# Side-chain swaps in a minibinder against the nucleotidase CysQ

The target is the 3'(2'),5'-bisphosphate nucleotidase CysQ from Hyphomicrobiales.

Target sequence: MTQDKPLAVVPEPRQDVRELVRAAAIEAGALAMKWFRNGERTHARVWTKGKSSPVTAADVEVDKFLRGRLAIAGEDFGWLSEETVDSPERLQRRFVFVVDPIDGTRAFVEGDPRWCVSIALVDDGVPSIAVVHAPALRMTHEAVANGEALLNGQPVRVSQASSLVKARVAAPRFLLDALTAADTQIRPVAKIPSLAHRFCRLADGSLDAALASANANDWDIAAAHLIVERAGGKLSDLDGTAPRYNQASTTHGRLFAAPAEGFVCMLSEVRRALGLPDNELTATEPVPSNRESAPP

Starting minibinder: MKYGFDPDDLEAQIAFIKKIVKNFAKTGELSEDELEFLKQVGADEDNDELIDALMKASHKYLDPSQRKKFVAKIV

Predicted structure:
Amino acid sequence: MTQDKPLAVVPEPRQDVRELVRAAAIEAGALAMKWFRNGERTHARVWTKGKSSPVTAADVEVDKFLRGRLAIAGEDFGWLSEETVDSPERLQRRFVFVVDPIDGTRAFVEGDPRWCVSIALVDDGVPSIAVVHAPALRMTHEAVANGEALLNGQPVRVSQASSLVKARVAAPRFLLDALTAADTQIRPVAKIPSLAHRFCRLADGSLDAALASANANDWDIAAAHLIVERAGGKLSDLDGTAPRYNQASTTHGRLFAAPAEGFVCMLSEVRRALGLPDNELTATEPVPSNRESAPP
Amino acid sequence: MKYGFDPDDLEAQIAFIKKIVKNFAKTGELSEDELEFLKQVGADEDNDELIDALMKASHKYLDPSQRKKFVAKIV
Repeated sequence: MTQDKPLAVVPEPRQDVRELVRAAAIEAGALAMKWFRNGERTHARVWTKGKSSPVTAADVEVDKFLRGRLAIAGEDFGWLSEETVDSPERLQRRFVFVVDPIDGTRAFVEGDPRWCVSIALVDDGVPSIAVVHAPALRMTHEAVANGEALLNGQPVRVSQASSLVKARVAAPRFLLDALTAADTQIRPVAKIPSLAHRFCRLADGSLDAALASANANDWDIAAAHLIVERAGGKLSDLDGTAPRYNQASTTHGRLFAAPAEGFVCMLSEVRRALGLPDNELTATEPVPSNRESAPP
Repeated sequence: MKYGFDPDDLEAQIAFIKKIVKNFAKTGELSEDELEFLKQVGADEDNDELIDALMKASHKYLDPSQRKKFVAKIV
């Protein structure tokens, strides 16, 4: 039952691969910027994949660029990308690049600068190199196993929040509505459309907690997860279990990230506010005063 | 069509959301198909129209106790 474990410790990654990933992310961002129009709809051809998810010519071209660029690391690396048809071959690889060429494609289409290129190197299911590059914001978050989280080359850390009271919480609208209805006294922050960037903003202390709806994929979270951990935070599902990557299924349930020091308490408050039953991880936390009179 | 309408038909989806929430207000129950559909709606952070319909219906047809139980099932 107890599932609250941090990311496993992995060896330091090769320095040349770290340098390659950083360069690839920045170059990919510059490529995507050729189509992005701040405050205006993109020039890129847009169509729909699946139910209603937009994809653009930029997504495809950036994916193609990144696949070629990262191939320099060697033949033994697997590939998992939102824009590449998946195959089971990656399940036999120790090292897998996990890529979202443009995380936050709807923002990209609409001229909202809060999209990013997300690249992780996953070592046996655990991220070891991460770069999340938001070129329109001029923000690059990065980390390596056993290193510090950096924003634009400067160390960053999560906030000192340990409770939902007055916490700056970014989450999808439905989840923010639920937390507010439970009188958690959060300071809601409108959803940041790029999930990778959303979690990076928790990592750099701009947010006190972040949530995501179910069905995020490895490429949405693997890089940001390492950055959160190296910044002193934790990321888990709502049961407290940290995601593993490069598994047969790439999808994850609902996600929560917060400073590690207050994580168990804040997760307990979220679970209680959402009406989820206590579990072994959160069963001993004090009951917050958010059970006072419900709004009408 | 799994739910009796085109899955890309926004008006039909909104009508189905309202029907499910009204029925939940009366019965406290969601069928497996209804639960699957609502979880898909809630998971698509980018479909503002369906999310708005879900939020509006839950506030309109459910009292606060019912809404908490509803949210716990579909979140």

All structures and binding effects described here are computed rather than measured, and they may be mistaken.

## Trial 1: R67Y

Arg67, in the binder's fourth helix, has no lasting contact with the target. Swapping it for tyrosine is predicted to boost binding. Tyr67 lies against target Phe174, Ala178 and Ala181 and hydrogen-bonds to Asp177. Tyrosine probably suits this target helix because its ring covers the nonpolar patch while offering a hydroxyl to the carboxylate alongside. This design becomes the template, the running best on which the next swap is made.

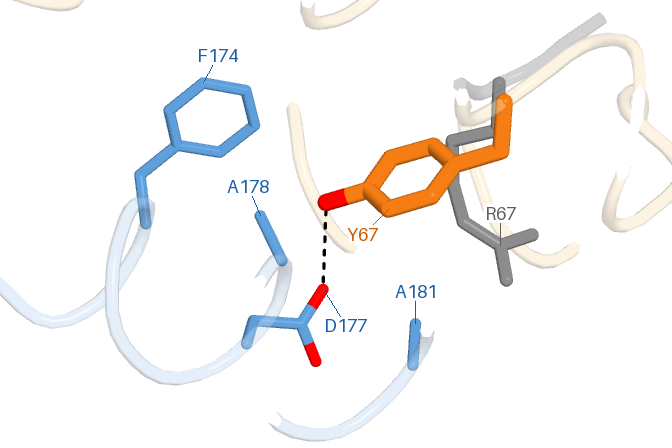
R67Y beside target Phe174, Asp177, Ala178 and Ala181, with the old side chain gray, the new one orange and target residues blue. The close-ups each come from a single predicted structure, whose polar contacts are dashed; the text counts only contacts that most of the models share.

## Trial 2: K68F

Next along the binder helix, Lys68 hydrogen-bonds to the backbone of target Arg272 and rests on Gly275. With phenylalanine here, the predicted effect is positive. The hydrogen bond goes, the Gly275 contact stays, and binder Asp48 gains a backbone hydrogen bond to target Arg173. A flat ring may cover the exposed glycine better than a flexible lysine, though the contacts explain the gain only partly. Phe68 joins Tyr67 in the template.

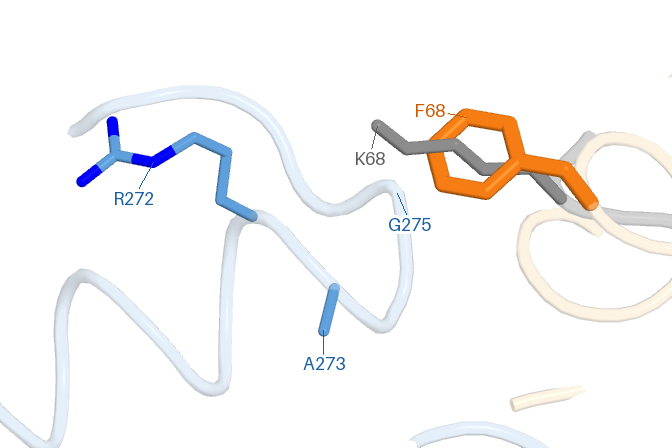
K68F with target Arg272, Ala273 and Gly275.

## Trial 3: D46A/D52E

Asp46, in the loop between binder helices 2 and 3, leans on target Arg106 and forms a salt bridge with Lys191. Binder Asp52, in helix 3, pairs with target Arg173. Together, the swaps are predicted to diminish binding sharply.

Ala46 only grazes its former partners, and Glu52, though still acidic, finds no stable contact. The binder shifts, and its Asp44 takes over from Glu45 at target Pro172 and Arg198. Losing the two charge pairs is a likely cause, but the swaps cannot be judged separately. The template stays.

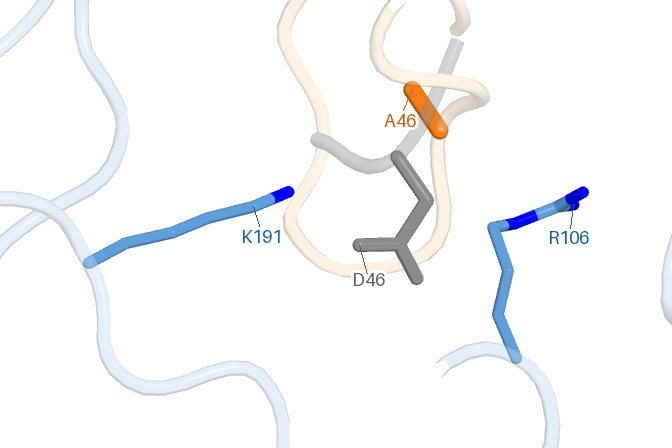
D46A with target Arg106 and Lys191.

## Trial 4: A72P

Binder Ala72 sits in helix 4, against target Gly275. Proline in its place has a strongly negative predicted effect. Pro72 still meets Gly275, but binder Tyr67 comes off target Phe174. Proline lacks the amide hydrogen used in helical hydrogen bonding, so it may distort the helix that presents the tyrosine. Alanine is retained.

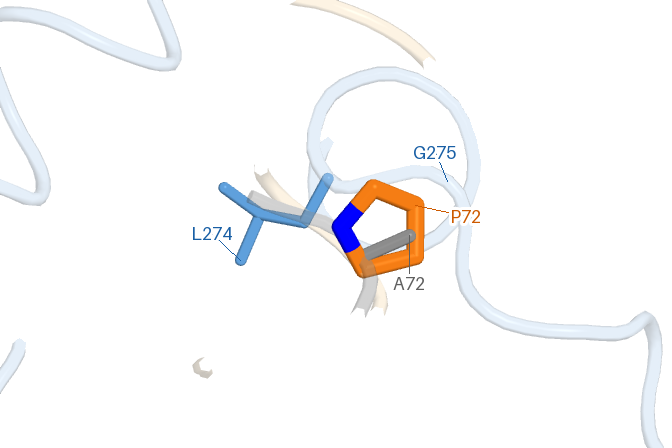
A72P next to target Leu274 and Gly275.

## Trial 5: D44L/L54P

In the starting complex, binder Asp44 hydrogen-bonds from its loop to target Ser52, and Leu54 in helix 3 touches target Phe174. Changing both is predicted to diminish binding severely. The binder can no longer be placed reliably, so there are no new contacts to interpret. A proline within helix 3 is a natural suspect, although the loss of the polar loop residue could also matter. Neither swap is kept.

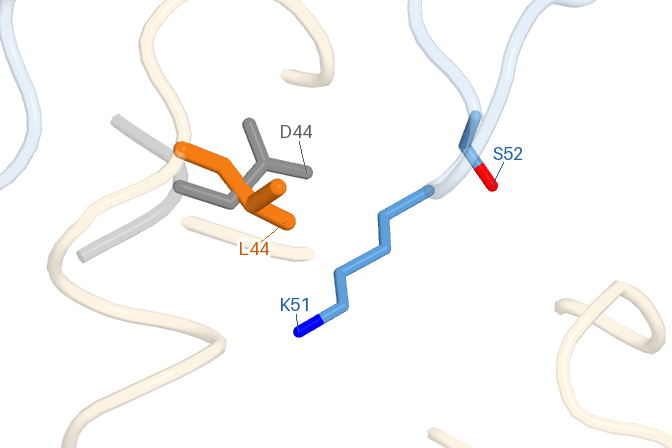
D44L near target Lys51 and Ser52.

## Trial 6: L54I

Here binder Leu54, which lies against target Phe174, is exchanged for its isomer. The predicted effect is large and negative. Ile54 still reaches Phe174, and a few contacts appear elsewhere, but binder Asp48 and Ile51 both let go of target Arg173. Isoleucine branches closer to the backbone, which might change how helix 3 seats. The template keeps leucine.

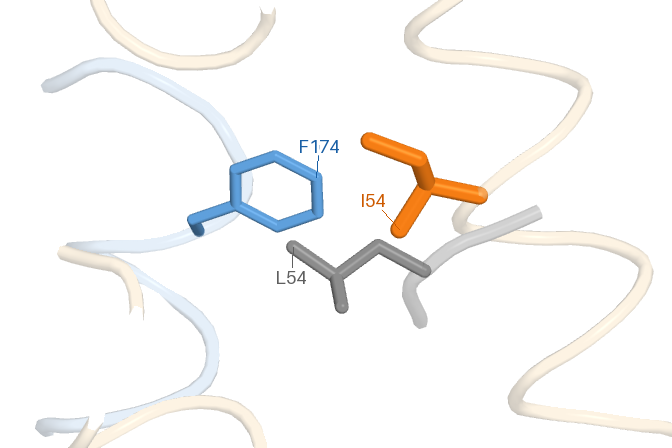
L54I against target Phe174.

## Trial 7: E45L/I74E

Binder Glu45 is a well-connected loop residue: it lies against target Pro172, Lys191 and Ser213, hydrogen-bonds to the latter two, and forms a salt bridge with Arg198. Binder Ile74, in helix 4, touches target Phe174. This pair of swaps is predicted to diminish binding greatly.

Leu45 keeps Pro172 and the backbone bond to Lys191 and reaches Leu195, but loses Arg198 and Ser213. Glu74 leaves Phe174 for target Arg254, and the whole binder moves. Each swap plausibly mismatches its site, one removing charge from a polar pocket and the other bringing charge to a nonpolar patch. Both are dropped.

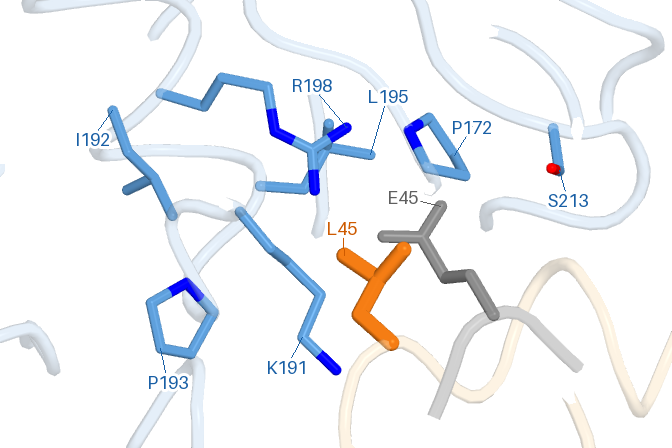
E45L among target Pro172, Lys191, Leu195, Arg198 and Ser213.

## Trial 8: V75E

Val75, the binder's C-terminal residue, rests on target Arg254 and hydrogen-bonds to it through its own backbone. For glutamate, the predicted effect is strongly negative. Glu75 does form a salt bridge with Arg254 and touches target Leu276, but its backbone bond is gone, as is the one from binder Asp48 to target Arg173. An exposed charge pair seems a poor trade for the way valine seats the terminus, and Val75 stays.

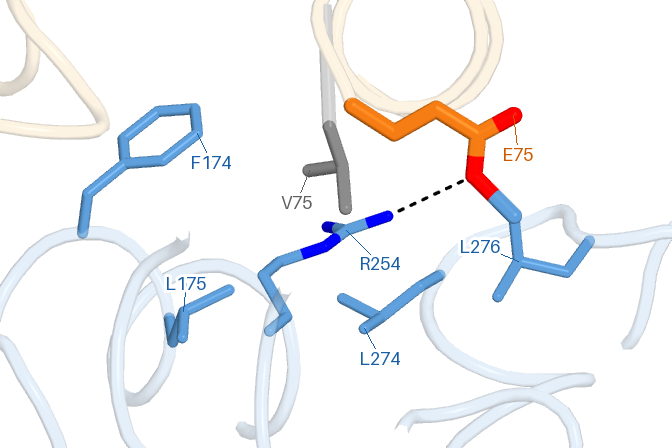
V75E with target Phe174, Leu175, Arg254 and Leu276.

## Trial 9: D52P

This swap puts proline in place of binder Asp52, the helix 3 residue that forms a salt bridge with target Arg173. It is predicted to diminish binding. Pro52 hardly reaches the arginine, binder Ile51 and the Asp48 backbone also lose hold of it, and Tyr67 leaves target Phe174. The missing charge, perhaps compounded by helix strain, is the likely reason. The template is unchanged.

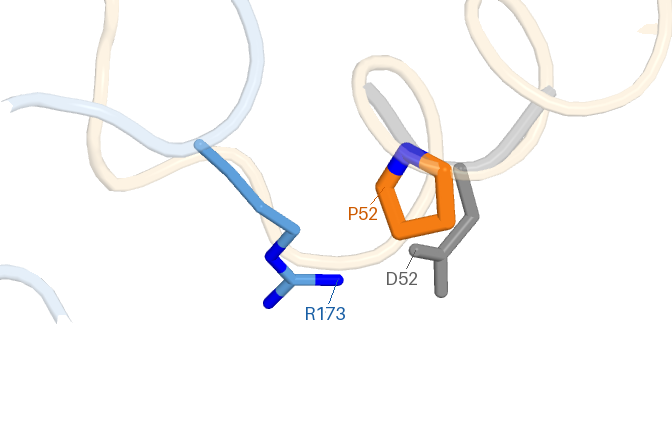
D52P beside target Arg173.

## Trial 10: D52W

The same aspartate, still paired with target Arg173 in the template, now becomes tryptophan. Here the predicted effect is negative and large. Trp52 settles on nothing, binder Ile51 and the Asp48 backbone again disengage from Arg173, and Asp46 loses its bridge to target Lys191. Glutamate, proline and tryptophan have all failed to keep the salt bridge at position 52, suggesting that both the charge and the short reach of aspartate matter. Asp52 remains.

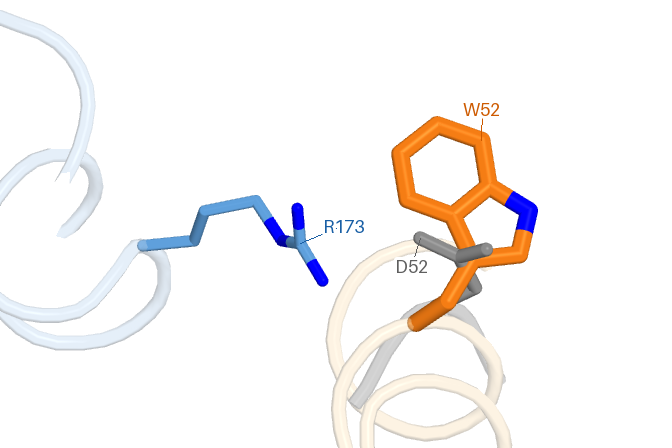
D52W beside target Arg173.

## Trial 11: D46Q/I51E

Binder Asp46 contacts target Arg106 and pairs with Lys191, while Ile51 in helix 3 lies against target Arg173. The double swap is predicted to diminish binding.

Gln46 makes just a backbone hydrogen bond to Arg106. Glu51 is well connected, touching target Pro172, bonding to the backbone of Arg173 and Phe174, and pairing with Lys191. However, binder Asp48 trades its Arg173 bridge for Lys191, and Tyr67 slips off Phe174. The new polar contacts may not repay the cost of stripping water from a carboxylate, though neither swap is tested alone. The template stands.

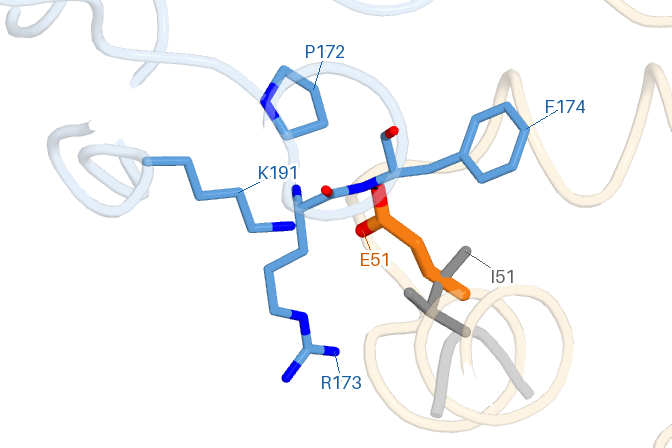
I51E with target Pro172, Arg173, Phe174 and Lys191.

## Trial 12: H59N

His59, in binder helix 3, both rests on and hydrogen-bonds to target Asp177. Asparagine is predicted to diminish binding markedly. Asn59 holds no contact, binder Asp48 releases target Arg173, and Tyr67 leaves Phe174, although Val71 and Val75 now touch that ring. Asparagine can donate a hydrogen bond, but probably lacks the reach and shape that histidine offers here. His59 is kept.

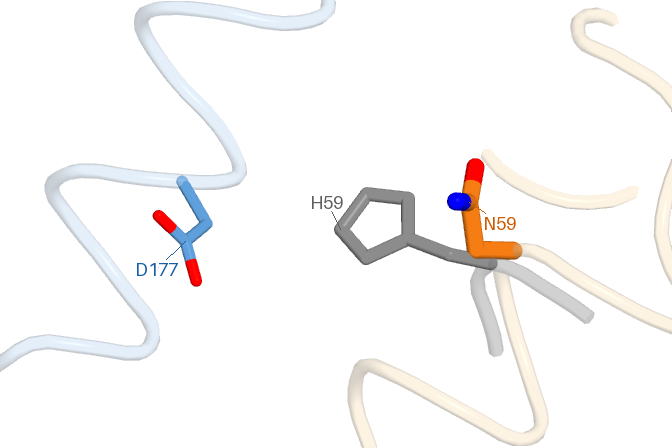
H59N facing target Asp177.

## Trial 13: H59Y/V75Q

Two binder residues change together: His59, the partner of target Asp177, and Val75, which holds the terminus against target Arg254. The predicted effect is strongly negative. No dependable bound arrangement emerges, so the contacts cannot explain the result. Both positions have already proved sensitive to single swaps, and either could be responsible. The template takes neither change.

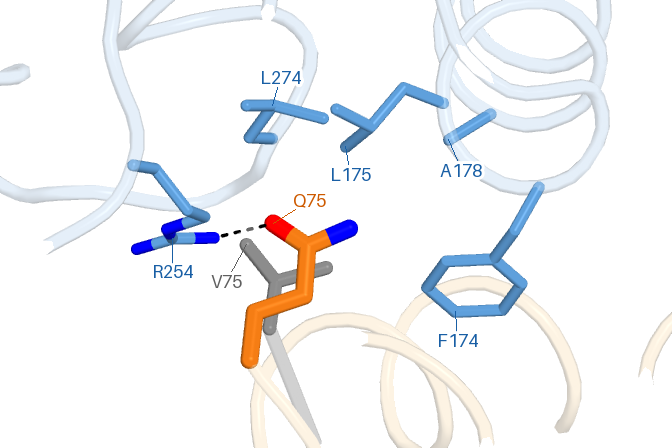
V75Q near target Phe174, Leu175, Ala178, Arg254 and Leu274.

## Trial 14: V71I

Binder Val71, in helix 4, nestles against target Ala178 and Leu274. Adding one carbon to make isoleucine is predicted to diminish binding substantially. Ile71 keeps Ala178 but exchanges Leu274 for Phe174, while binder Tyr67 loses Phe174 and Ile51 loses target Arg173. The larger side chain may crowd the packing around the phenylalanine. Valine stays in the template.

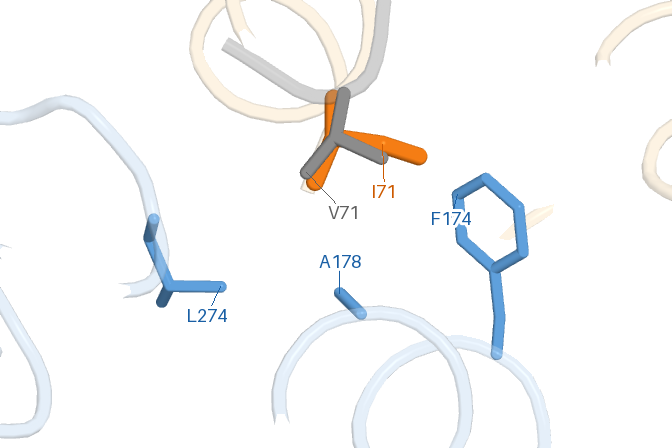
V71I among target Phe174, Ala178 and Leu274.

## Trial 15: V71I/V75P

This trial alters binder Val71, on target Ala178 and Leu274, together with Val75, on target Arg254. The predicted effect is negative by a wide margin. Ile71 touches Phe174, Ala178 and Leu274, while Pro75 loses the backbone bond and only brushes Arg254. Binder Tyr67 and Ile51 lose the same contacts as with V71I alone, which fits the idea of crowding. Proline offers no rescue, and both valines remain.

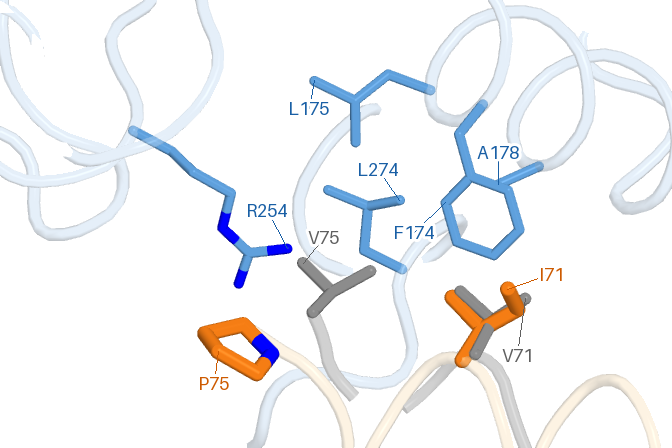
V71I/V75P with target Phe174, Leu175, Ala178, Arg254 and Leu274.

## Trial 16: G42L/M55I

Gly42, in binder helix 2, hydrogen-bonds through its backbone to target Ser213. Binder Met55, in helix 3, spans target Arg173, Phe174 and Asp177. The two swaps are predicted to boost binding.

Leu42 preserves the backbone bond and adds a contact with Phe174, and Ile55 keeps all of methionine's partners. Binder Val71 and Val75 also close on Phe174, the latter giving up its packing against target Arg254, and Asp46 gains a salt bridge to target Arg106. Fuller burial of Phe174 is a plausible reason, although the credit cannot be divided between the swaps. Both enter the template.

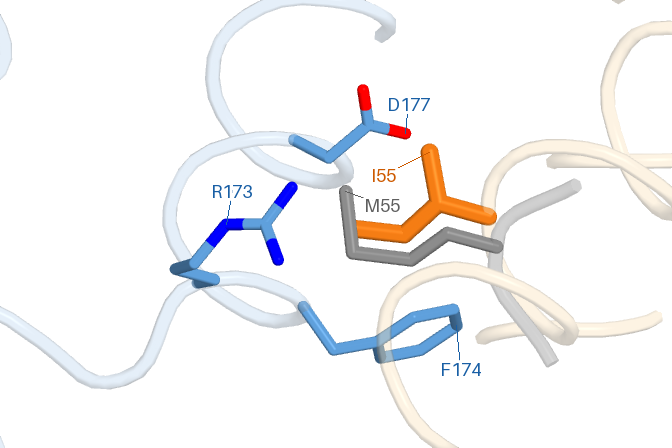
M55I against target Arg173, Phe174 and Asp177.

## The best design

The best design carries G42L/M55I/R67Y/K68F. It is predicted to bind far better than the starting minibinder, and its interface is modelled with confidence.

Final sequence: MKYGFDPDDLEAQIAFIKKIVKNFAKTGELSEDELEFLKQVLADEDNDELIDALIKASHKYLDPSQYFKFVAKIV

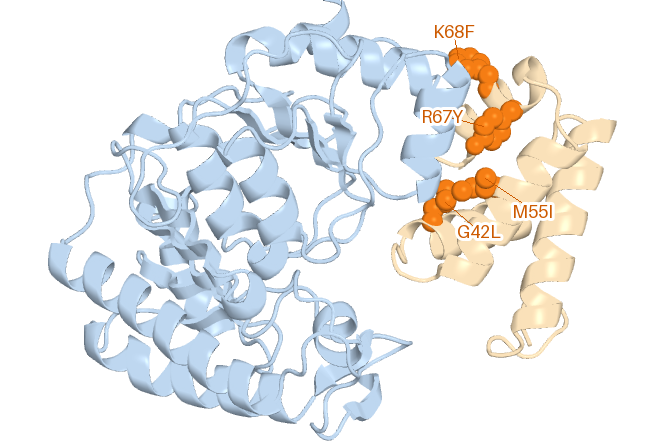
The whole final complex, with the target pale blue, the binder pale orange and side chains that differ from the start as orange spheres.

## What this target wants from a binder

The predictions favor a nonpolar collar around target Phe174, formed by binder Leu42, Leu54, Ile55, Tyr67, Val71, Ile74 and Val75. Shape matters as well as hydrophobicity: leucine is preferred to isoleucine at 54, and valine to isoleucine at 71. Beside this collar, binder His59 and Tyr67 supply hydrogen bonds to target Asp177, while Phe68 and Ala72 cover target Gly275.

The target's basic residues appear to want well-placed acids. Binder Glu45 pairs with target Arg198 and bonds to Ser213, Asp46 pairs with Arg106 and Lys191, and Asp52 pairs with Arg173, supported by nonpolar Ile51. Backbone hydrogen bonds from binder positions 42 and 75 to target Ser213 and Arg254 complete the hold.

The predictions argue against prolines in the binding helices, removing those acids, replacing His59, and trading nonpolar contacts for extra charges, though some of this evidence comes from paired swaps. They favor additions that cover more of the surface around target Phe174 while leaving binder Tyr67 on that ring and the grip on target Arg173 intact.